# Mutating a nanobody against a DUF211 domain-containing protein

The starting design is a 114-residue nanobody modelled against a helical surface of a DUF211 domain-containing protein from a Candidatus Bathyarchaeota archaeon. All structures and binding effects here are computed, and none is measured in a laboratory.

Target sequence: MDIRIKRLVIDALKSRECSIIELSKDLCATSGTDEVNVVVTEVDAKTETIRITMLGGSINYEEVAKVVADHGATIKSIDEVNVYRLKAGLDNG

Starting nanobody: QVQLVESGGGLVQAEGSLRLSCLVSGDTISGKIMGWYRQAPGKQREFVARILSTGAIIYADSVRGRFTISKDNSKKTLYLQMGSLQPEDTAVYYCRLLSGRSYWGQGTQVTVSS

Here is the predicted structure of the unmutated complex.
Amino acid sequence: MDIRIKRLVIDALKSRECSIIELSKDLCATSGTDEVNVVVTEVDAKTETIRITMLGGSINYEEVAKVVADHGATIKSIDEVNVYRLKAGLDNG
Amino acid sequence: QVQLVESGGGLVQAEGSLRLSCLVSGDTISGKIMGWYRQAPGKQREFVARILSTGAIIYADSVRGRFTISKDNSKKTLYLQMGSLQPEDTAVYYCRLLSGRSYWGQGTQVTVSS
Repeated sequence: MDIRIKRLVIDALKSRECSIIELSKDLCATSGTDEVNVVVTEVDAKTETIRITMLGGSINYEEVAKVVADHGATIKSIDEVNVYRLKAGLDNG
Repeated sequence: QVQLVESGGGLVQAEGSLRLSCLVSGDTISGKIMGWYRQAPGKQREFVARILSTGAIIYADSVRGRFTISKDNSKKTLYLQMGSLQPEDTAVYYCRLLSGRSYWGQGTQVTVSS
């Protein structure tokens, strides 16, 4: 059974020095990812809250989480996950 | 302690080549994001190239096709092969390791004369 993630929405906390441009590009380069949108939703003296939206054919959460962590950001919540099943061949009859 | 030490910079004629090295101590580099950045006098530090944990590589448009980033995990060394160098490539080049935070080297000077 092949169940894959096609959409992922993450709420994360980053330091102010973390570049959302670099983070977005690095996230977009993860396996199975086609698009990435990152929005700053709250700005604090030391940190920023960001919303990361990812679309793809088979998003790899383990890779995503590692990229986020390597950039020094912390995932606070996963707010949305859309999955689908790759169907076995359909009966054409 | 994580330390990054760049080497291989120097003076080179336009159209020349250089290879930069960045030796990492105090951490592994396998599976981690590493990159090269540069800063010319009076300018902000700019991105040059980055290797992701997956092995994917991203280049700045200004260096694509002329520079090649690579790493040797066993030697804990990141490389930047620079070809077709031009005077506008003159800068201090910095190595960066992303491992929960940014670690930076001290930089190595590259000077390209016409």

Residues are numbered sequentially along each chain, without an antibody scheme. On one side of the site, target E22 takes a hydrogen bond from the binder's framework Y37 and salt bridges from its R50 (CDR2) and R96 (CDR3). R50 also pairs with target D26, while CDR2 residues L52 and I58 rest against target D26 and K25, respectively.

On the other side, binder T54 (CDR2) meets target E63, I33 (CDR1) lies against target D70, and L98 (CDR3) against target H71. The binder's backbone adds hydrogen bonds from G31 to target K66 and from G100 to the backbone of target D70.

## G31S

G31S, in CDR1, gives a better predicted binder than the starting design and is carried forward. The backbone hydrogen bond to target K66 is unchanged, so the contacts do not explain the gain. Serine is less flexible than glycine and may steady the loop.

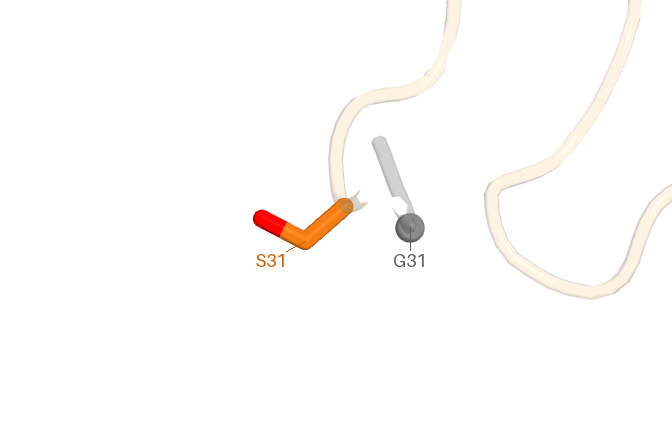
G31S, with the old side chain in gray and the new one in orange; target residues, blue in close-ups, are too distant to appear here. Throughout, dashed lines are the polar contacts of just the one model drawn; the text counts only contacts that most of the models share.

## L52K

L52K is a large predicted loss against the best design so far, and leucine stays. L52 lies against target D26, and with lysine the nanobody cannot be placed reliably. Although lysine could in principle pair with aspartate, the position seems to need branched, nonpolar bulk.

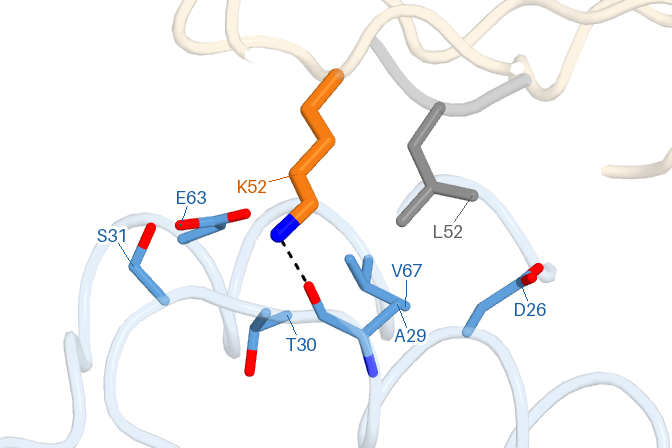
L52K among target D26, A29, T30, E63 and V67.

## I33P

I33P underperforms badly in silico and is dropped. Isoleucine leans on target D70, whereas the proline design has no dependable binding pose. Proline restricts the backbone and lacks an amide hydrogen, which may distort the end of CDR1.

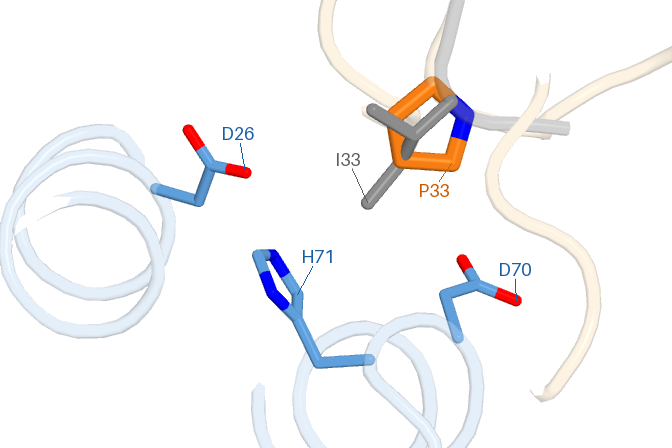
I33P beside target D26, D70 and H71.

## I33A/I58S

I33A/I58S makes a much poorer predicted binder, and neither mutation is kept. In the best design so far, I33 contacts target D70 and I58 spans target K25, D26 and A29. With both shortened, the binding arrangement becomes uncertain. Lost nonpolar surface is a plausible cause, but the two effects cannot be separated.

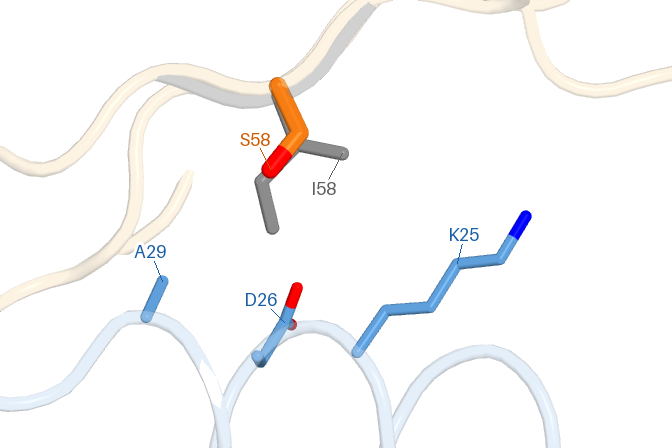
I58S laid onto the earlier design's pose, with target K25, D26 and A29.

## R50W/S102D

R50W/S102D is predicted to destabilize the complex greatly and is discarded. R50 forms salt bridges with target E22 and D26 and a hydrogen bond to the E22 backbone, while S102 in CDR3 has no lasting target contact. The new design finds no convincing pose. Losing a positive charge between two acids is the likelier cause, though the added aspartate may contribute.

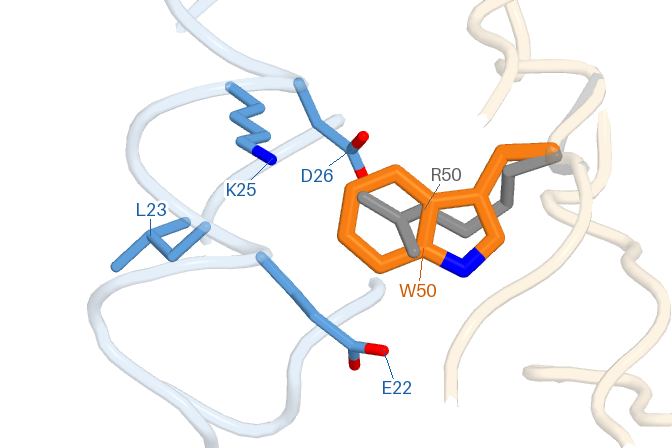
R50W superimposed on the earlier design's pose, near target E22, L23, K25 and D26.

## T54V/I58L

T54V/I58L outperforms the best design so far in silico, and both CDR2 mutations join G31S. Valine replaces threonine's hydroxyl with a methyl group and touches target K66 as well as E63. L58 keeps target K25 and A29 but leaves D26.

Nearby, binder S53 gains a hydrogen bond to target D70 and binder A56 settles against target A29, while R50 loses its packing against target D26. CDR2 appears to fit the helices better, though neither mutation can be credited alone.

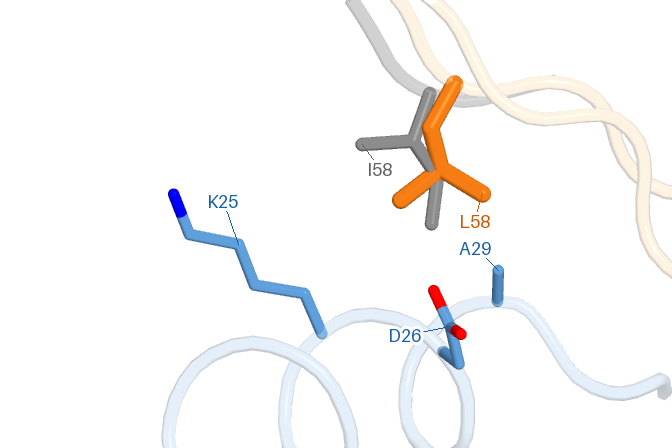
I58L with target K25, D26 and A29.

## S99D

S99D, in CDR3, leaves predicted binding about the same and is not adopted. Serine only grazes target D70, and aspartate puts a second negative charge near it. The expected repulsion has little apparent cost, perhaps because solvent screens it.

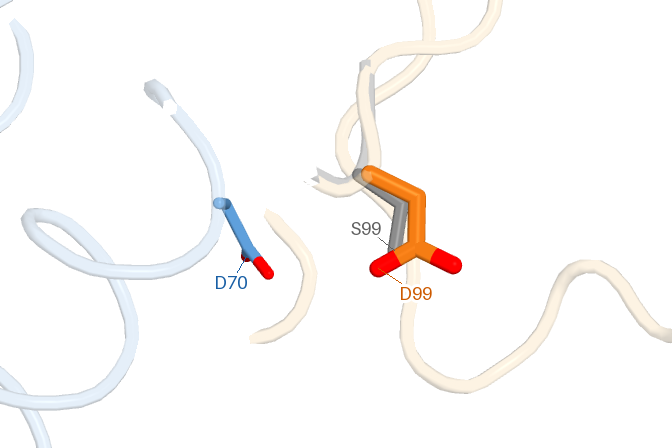
S99D next to target D70.

## S99H

S99H is a predicted gain and becomes part of the best design so far. Histidine turns serine's glancing contact into a hydrogen bond with target D70. Its advantage probably lies in reaching farther than serine while offering a donor, which aspartate lacks.

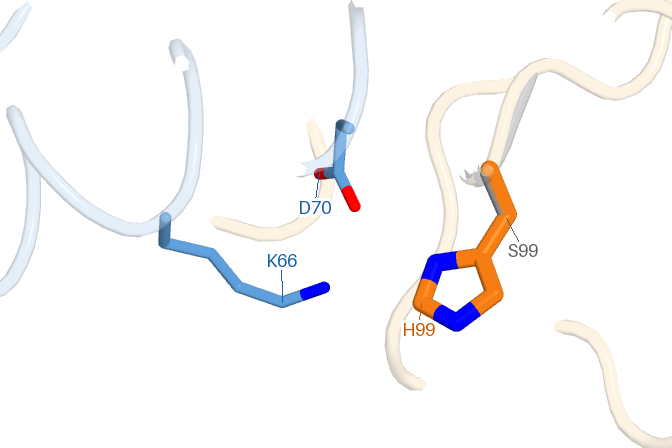
S99H with target K66 and D70.

## R50K

R50K is roughly neutral in silico, so arginine stays. Lysine preserves the salt bridges to target E22 and D26, with its packing shifted from E22 to D26, and several neighbouring contacts rearrange. Positive charge seems to matter more here than the exact shape of the side chain.

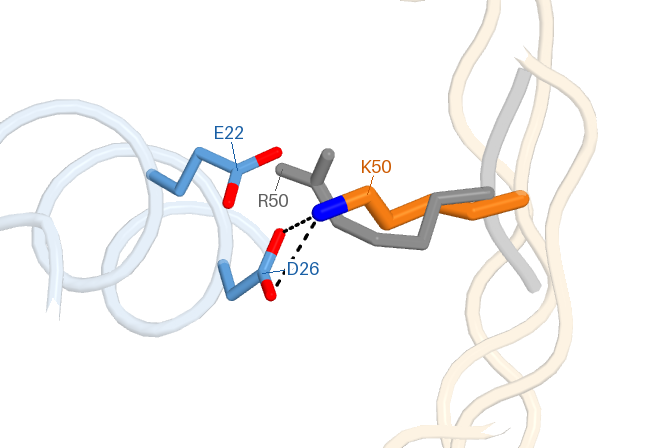
R50K facing target E22 and D26.

## S31G/V54T

S31G/V54T, which restores two starting residues, gives a poorer predicted binder and is set aside. The backbone bond from position 31 to target K66 survives. However, V54 reaches target E63, K66 and V67 in the best design so far, and threonine reaches only E63. Binder A56 and L58 also lose target A29. This fits a nonpolar preference at position 54, although undoing the favorable G31S could also account for the loss.

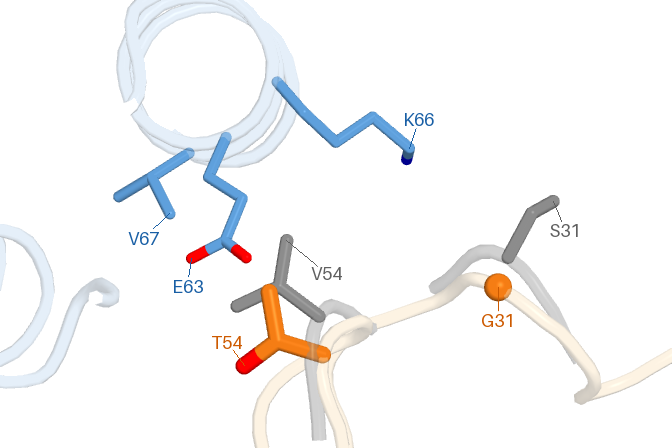
S31G/V54T with target E63, K66 and V67.

## L98A

L98A is predicted to destabilize the complex strongly and is rejected. Leucine lies against target H71, while alanine loses that contact and only brushes target D70. A methyl group is probably too short to cover the histidine.

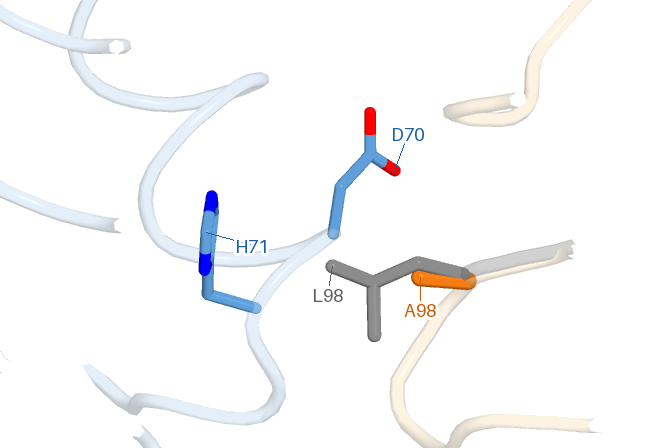
L98A near target D70 and H71.

## L98V

L98V is also a large predicted loss, and leucine remains. Valine likewise misses target H71 and scarcely meets D70. Binder H99 loses its hydrogen bond to target D70, and binder Y37 and V54 lose their packing against target E22 and V67, respectively. Nonpolar character is apparently insufficient without leucine's reach.

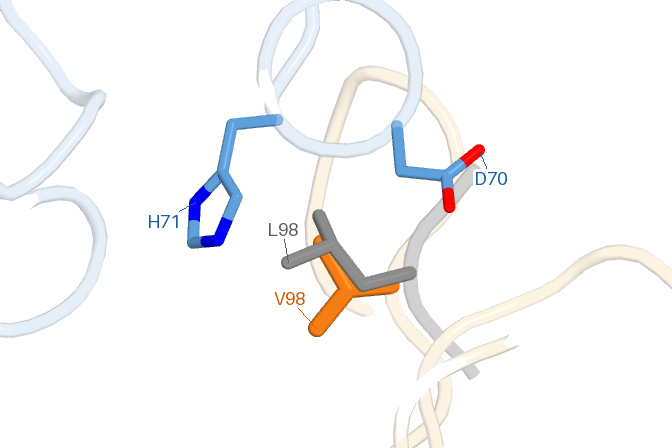
L98V beside target D70 and H71.

## L52S

L52S underperforms by a wide margin in silico and is not kept. Serine still touches target D26, but the surrounding contacts shift. Binder V54 trades target K66 and V67 for T30, and binder A56 leaves target A29. New contacts from binder I33 to target H71 and binder S53 to target K66 do not compensate. Leucine's bulk may hold CDR2 in register across the helices.

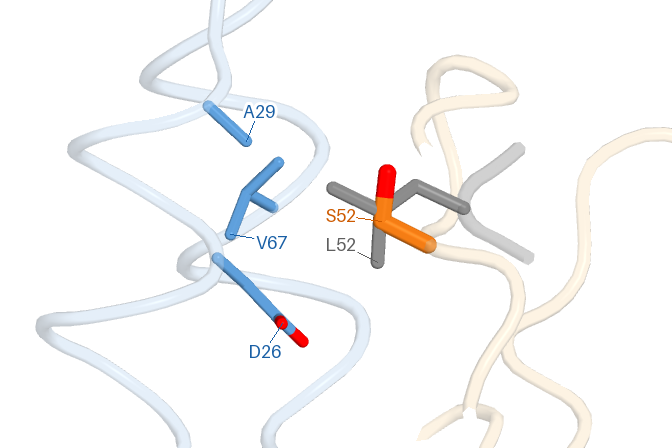
L52S with target D26, A29 and V67.

## S31A/L58H

S31A/L58H yields a far poorer predicted binder and is dropped. A31 retains the backbone bond to target K66. H58 hydrogen-bonds to target D26 but gives up leucine's contacts with target K25 and A29, and binder A56 also loses A29. The polar bond seems a poor exchange for nonpolar packing, though S31A may share responsibility.

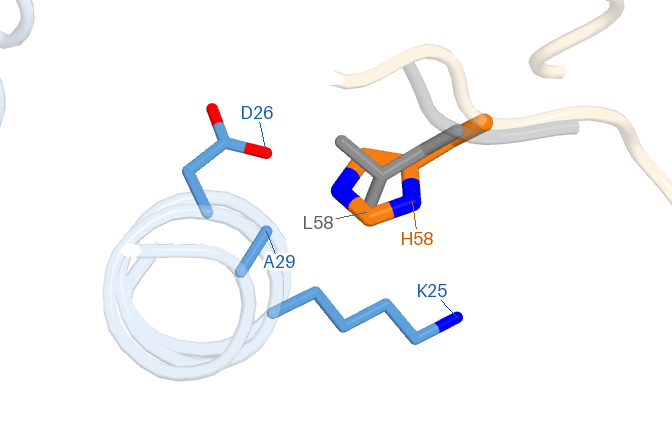
L58H alongside target K25, D26 and A29.

## S53V

S53V, in CDR2, is a predicted loss, so serine is retained. Valine touches target K66, but its side chain cannot replace serine's hydrogen bond to target D70. That bond appears to be worth more than the added packing.

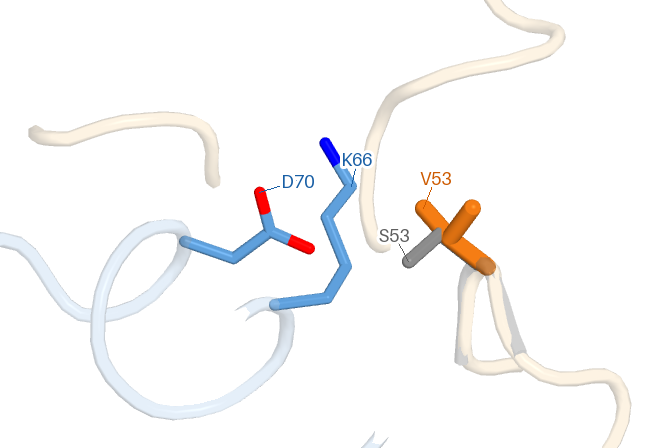
S53V near target K66 and D70.

## S53R/L58Y

S53R/L58Y is predicted to destabilize the complex severely and is discarded. It replaces both the serine bonded to target D70 and the leucine resting on target K25 and A29, and no trustworthy pose emerges. Both new side chains are larger, and either might crowd CDR2 off the surface.

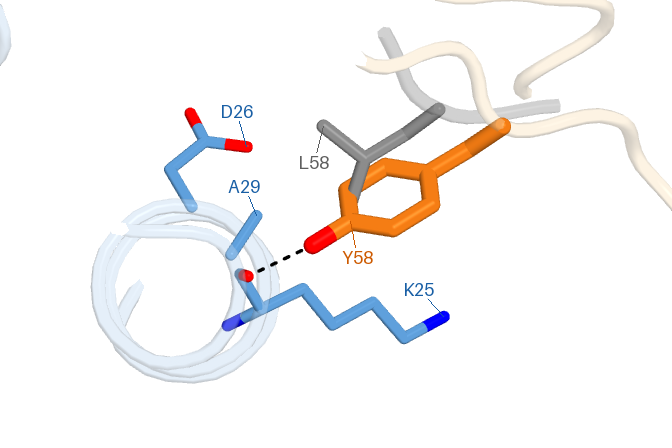
L58Y with target K25, D26 and A29.

## S31Y/G100L

S31Y/G100L underperforms in silico, and neither mutation is carried forward. The backbone hydrogen bonds to target K66 and D70 both persist. Binder S53 gains contact with target K66, while binder Y37 stops packing against target E22. Those shifts also accompany the neutral R50K, so the contacts leave this loss unexplained.

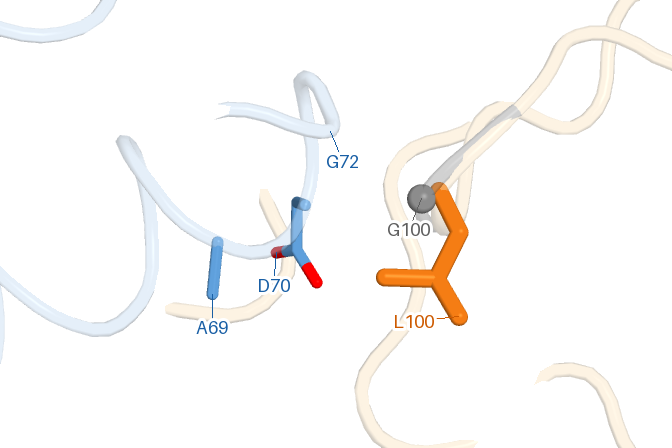
G100L near target A69, D70 and G72.

## I33M

I33M gives a poorer predicted binder, and isoleucine stays. Where isoleucine sits against target D70, methionine only skims target D26, D70 and H71. A flexible, unbranched chain may fill this space less firmly than a compact, branched one.

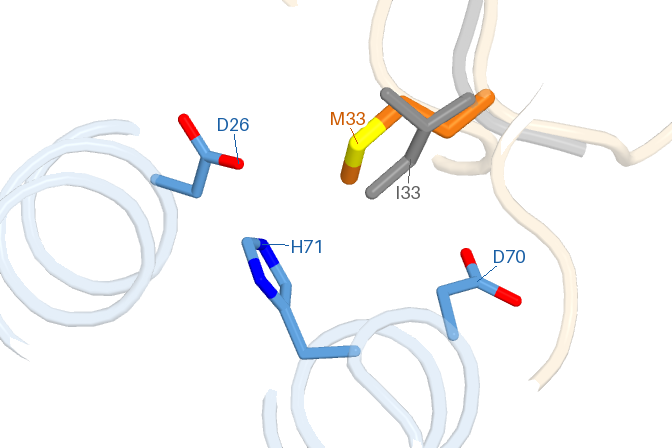
I33M among target D26, D70 and H71.

## L98P

L98P brings a large predicted loss and is rejected. It removes the leucine that covers target H71, and the nanobody's placement becomes unreliable. Proline lacks reach, as alanine and valine do, and may also bend CDR3.

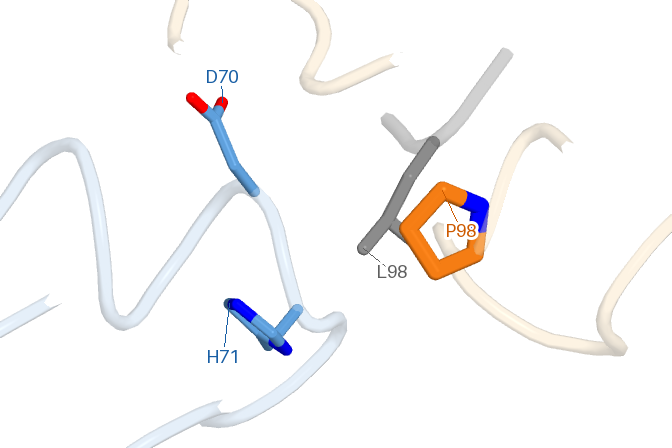
L98P with target D70 and H71.

## G31S/T54V/I58L/S99H

The best design overall carries G31S/T54V/I58L/S99H. It is a far better predicted binder than the starting design, and its interface is modelled with confidence.

Final nanobody: QVQLVESGGGLVQAEGSLRLSCLVSGDTISSKIMGWYRQAPGKQREFVARILSVGAILYADSVRGRFTISKDNSKKTLYLQMGSLQPEDTAVYYCRLLHGRSYWGQGTQVTVSS

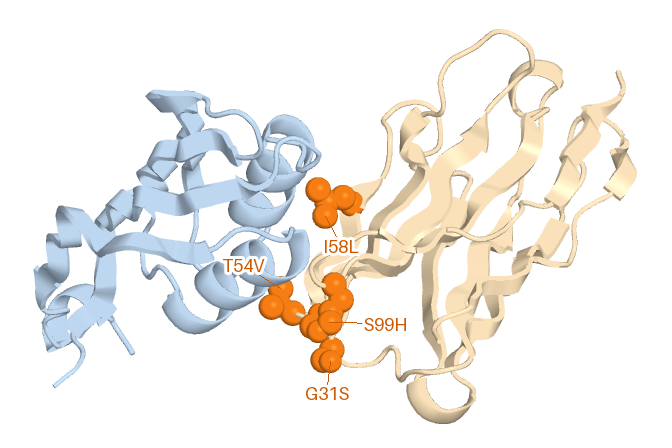
The whole final complex, with the target in pale blue, the binder in pale orange and the side chains of G31S/T54V/I58L/S99H as orange spheres.

## What this target wants from a binder

The predictions favor positive charges and hydrogen-bond donors facing the target's acids. Arginine or lysine at binder position 50 pairs with target E22 and D26, and binder R96 and Y37 also engage E22. Target D70 takes hydrogen bonds from binder S53, H99 and the G100 backbone. At binder position 31, whose backbone bonds to target K66, serine is favored over glycine.

Around these polar contacts, the predictions favor branched, nonpolar side chains of the right length. Binder L98 on target H71 and binder L52 on target D26 are especially sensitive, with every tested replacement a large predicted loss. Binder I33 rests on target D70. Binder V54 and L58, favored as a pair, cover target E63, K66 and V67 and target K25 and A29, respectively.

The predictions argue against shortening L98, making position 52 polar or charged, placing proline at 33 or 98, using methionine at 33, and giving up the S53 hydrogen bond. Tryptophan at 50 and polar or aromatic residues at 58 also look unfavorable, although that evidence comes only from paired mutations.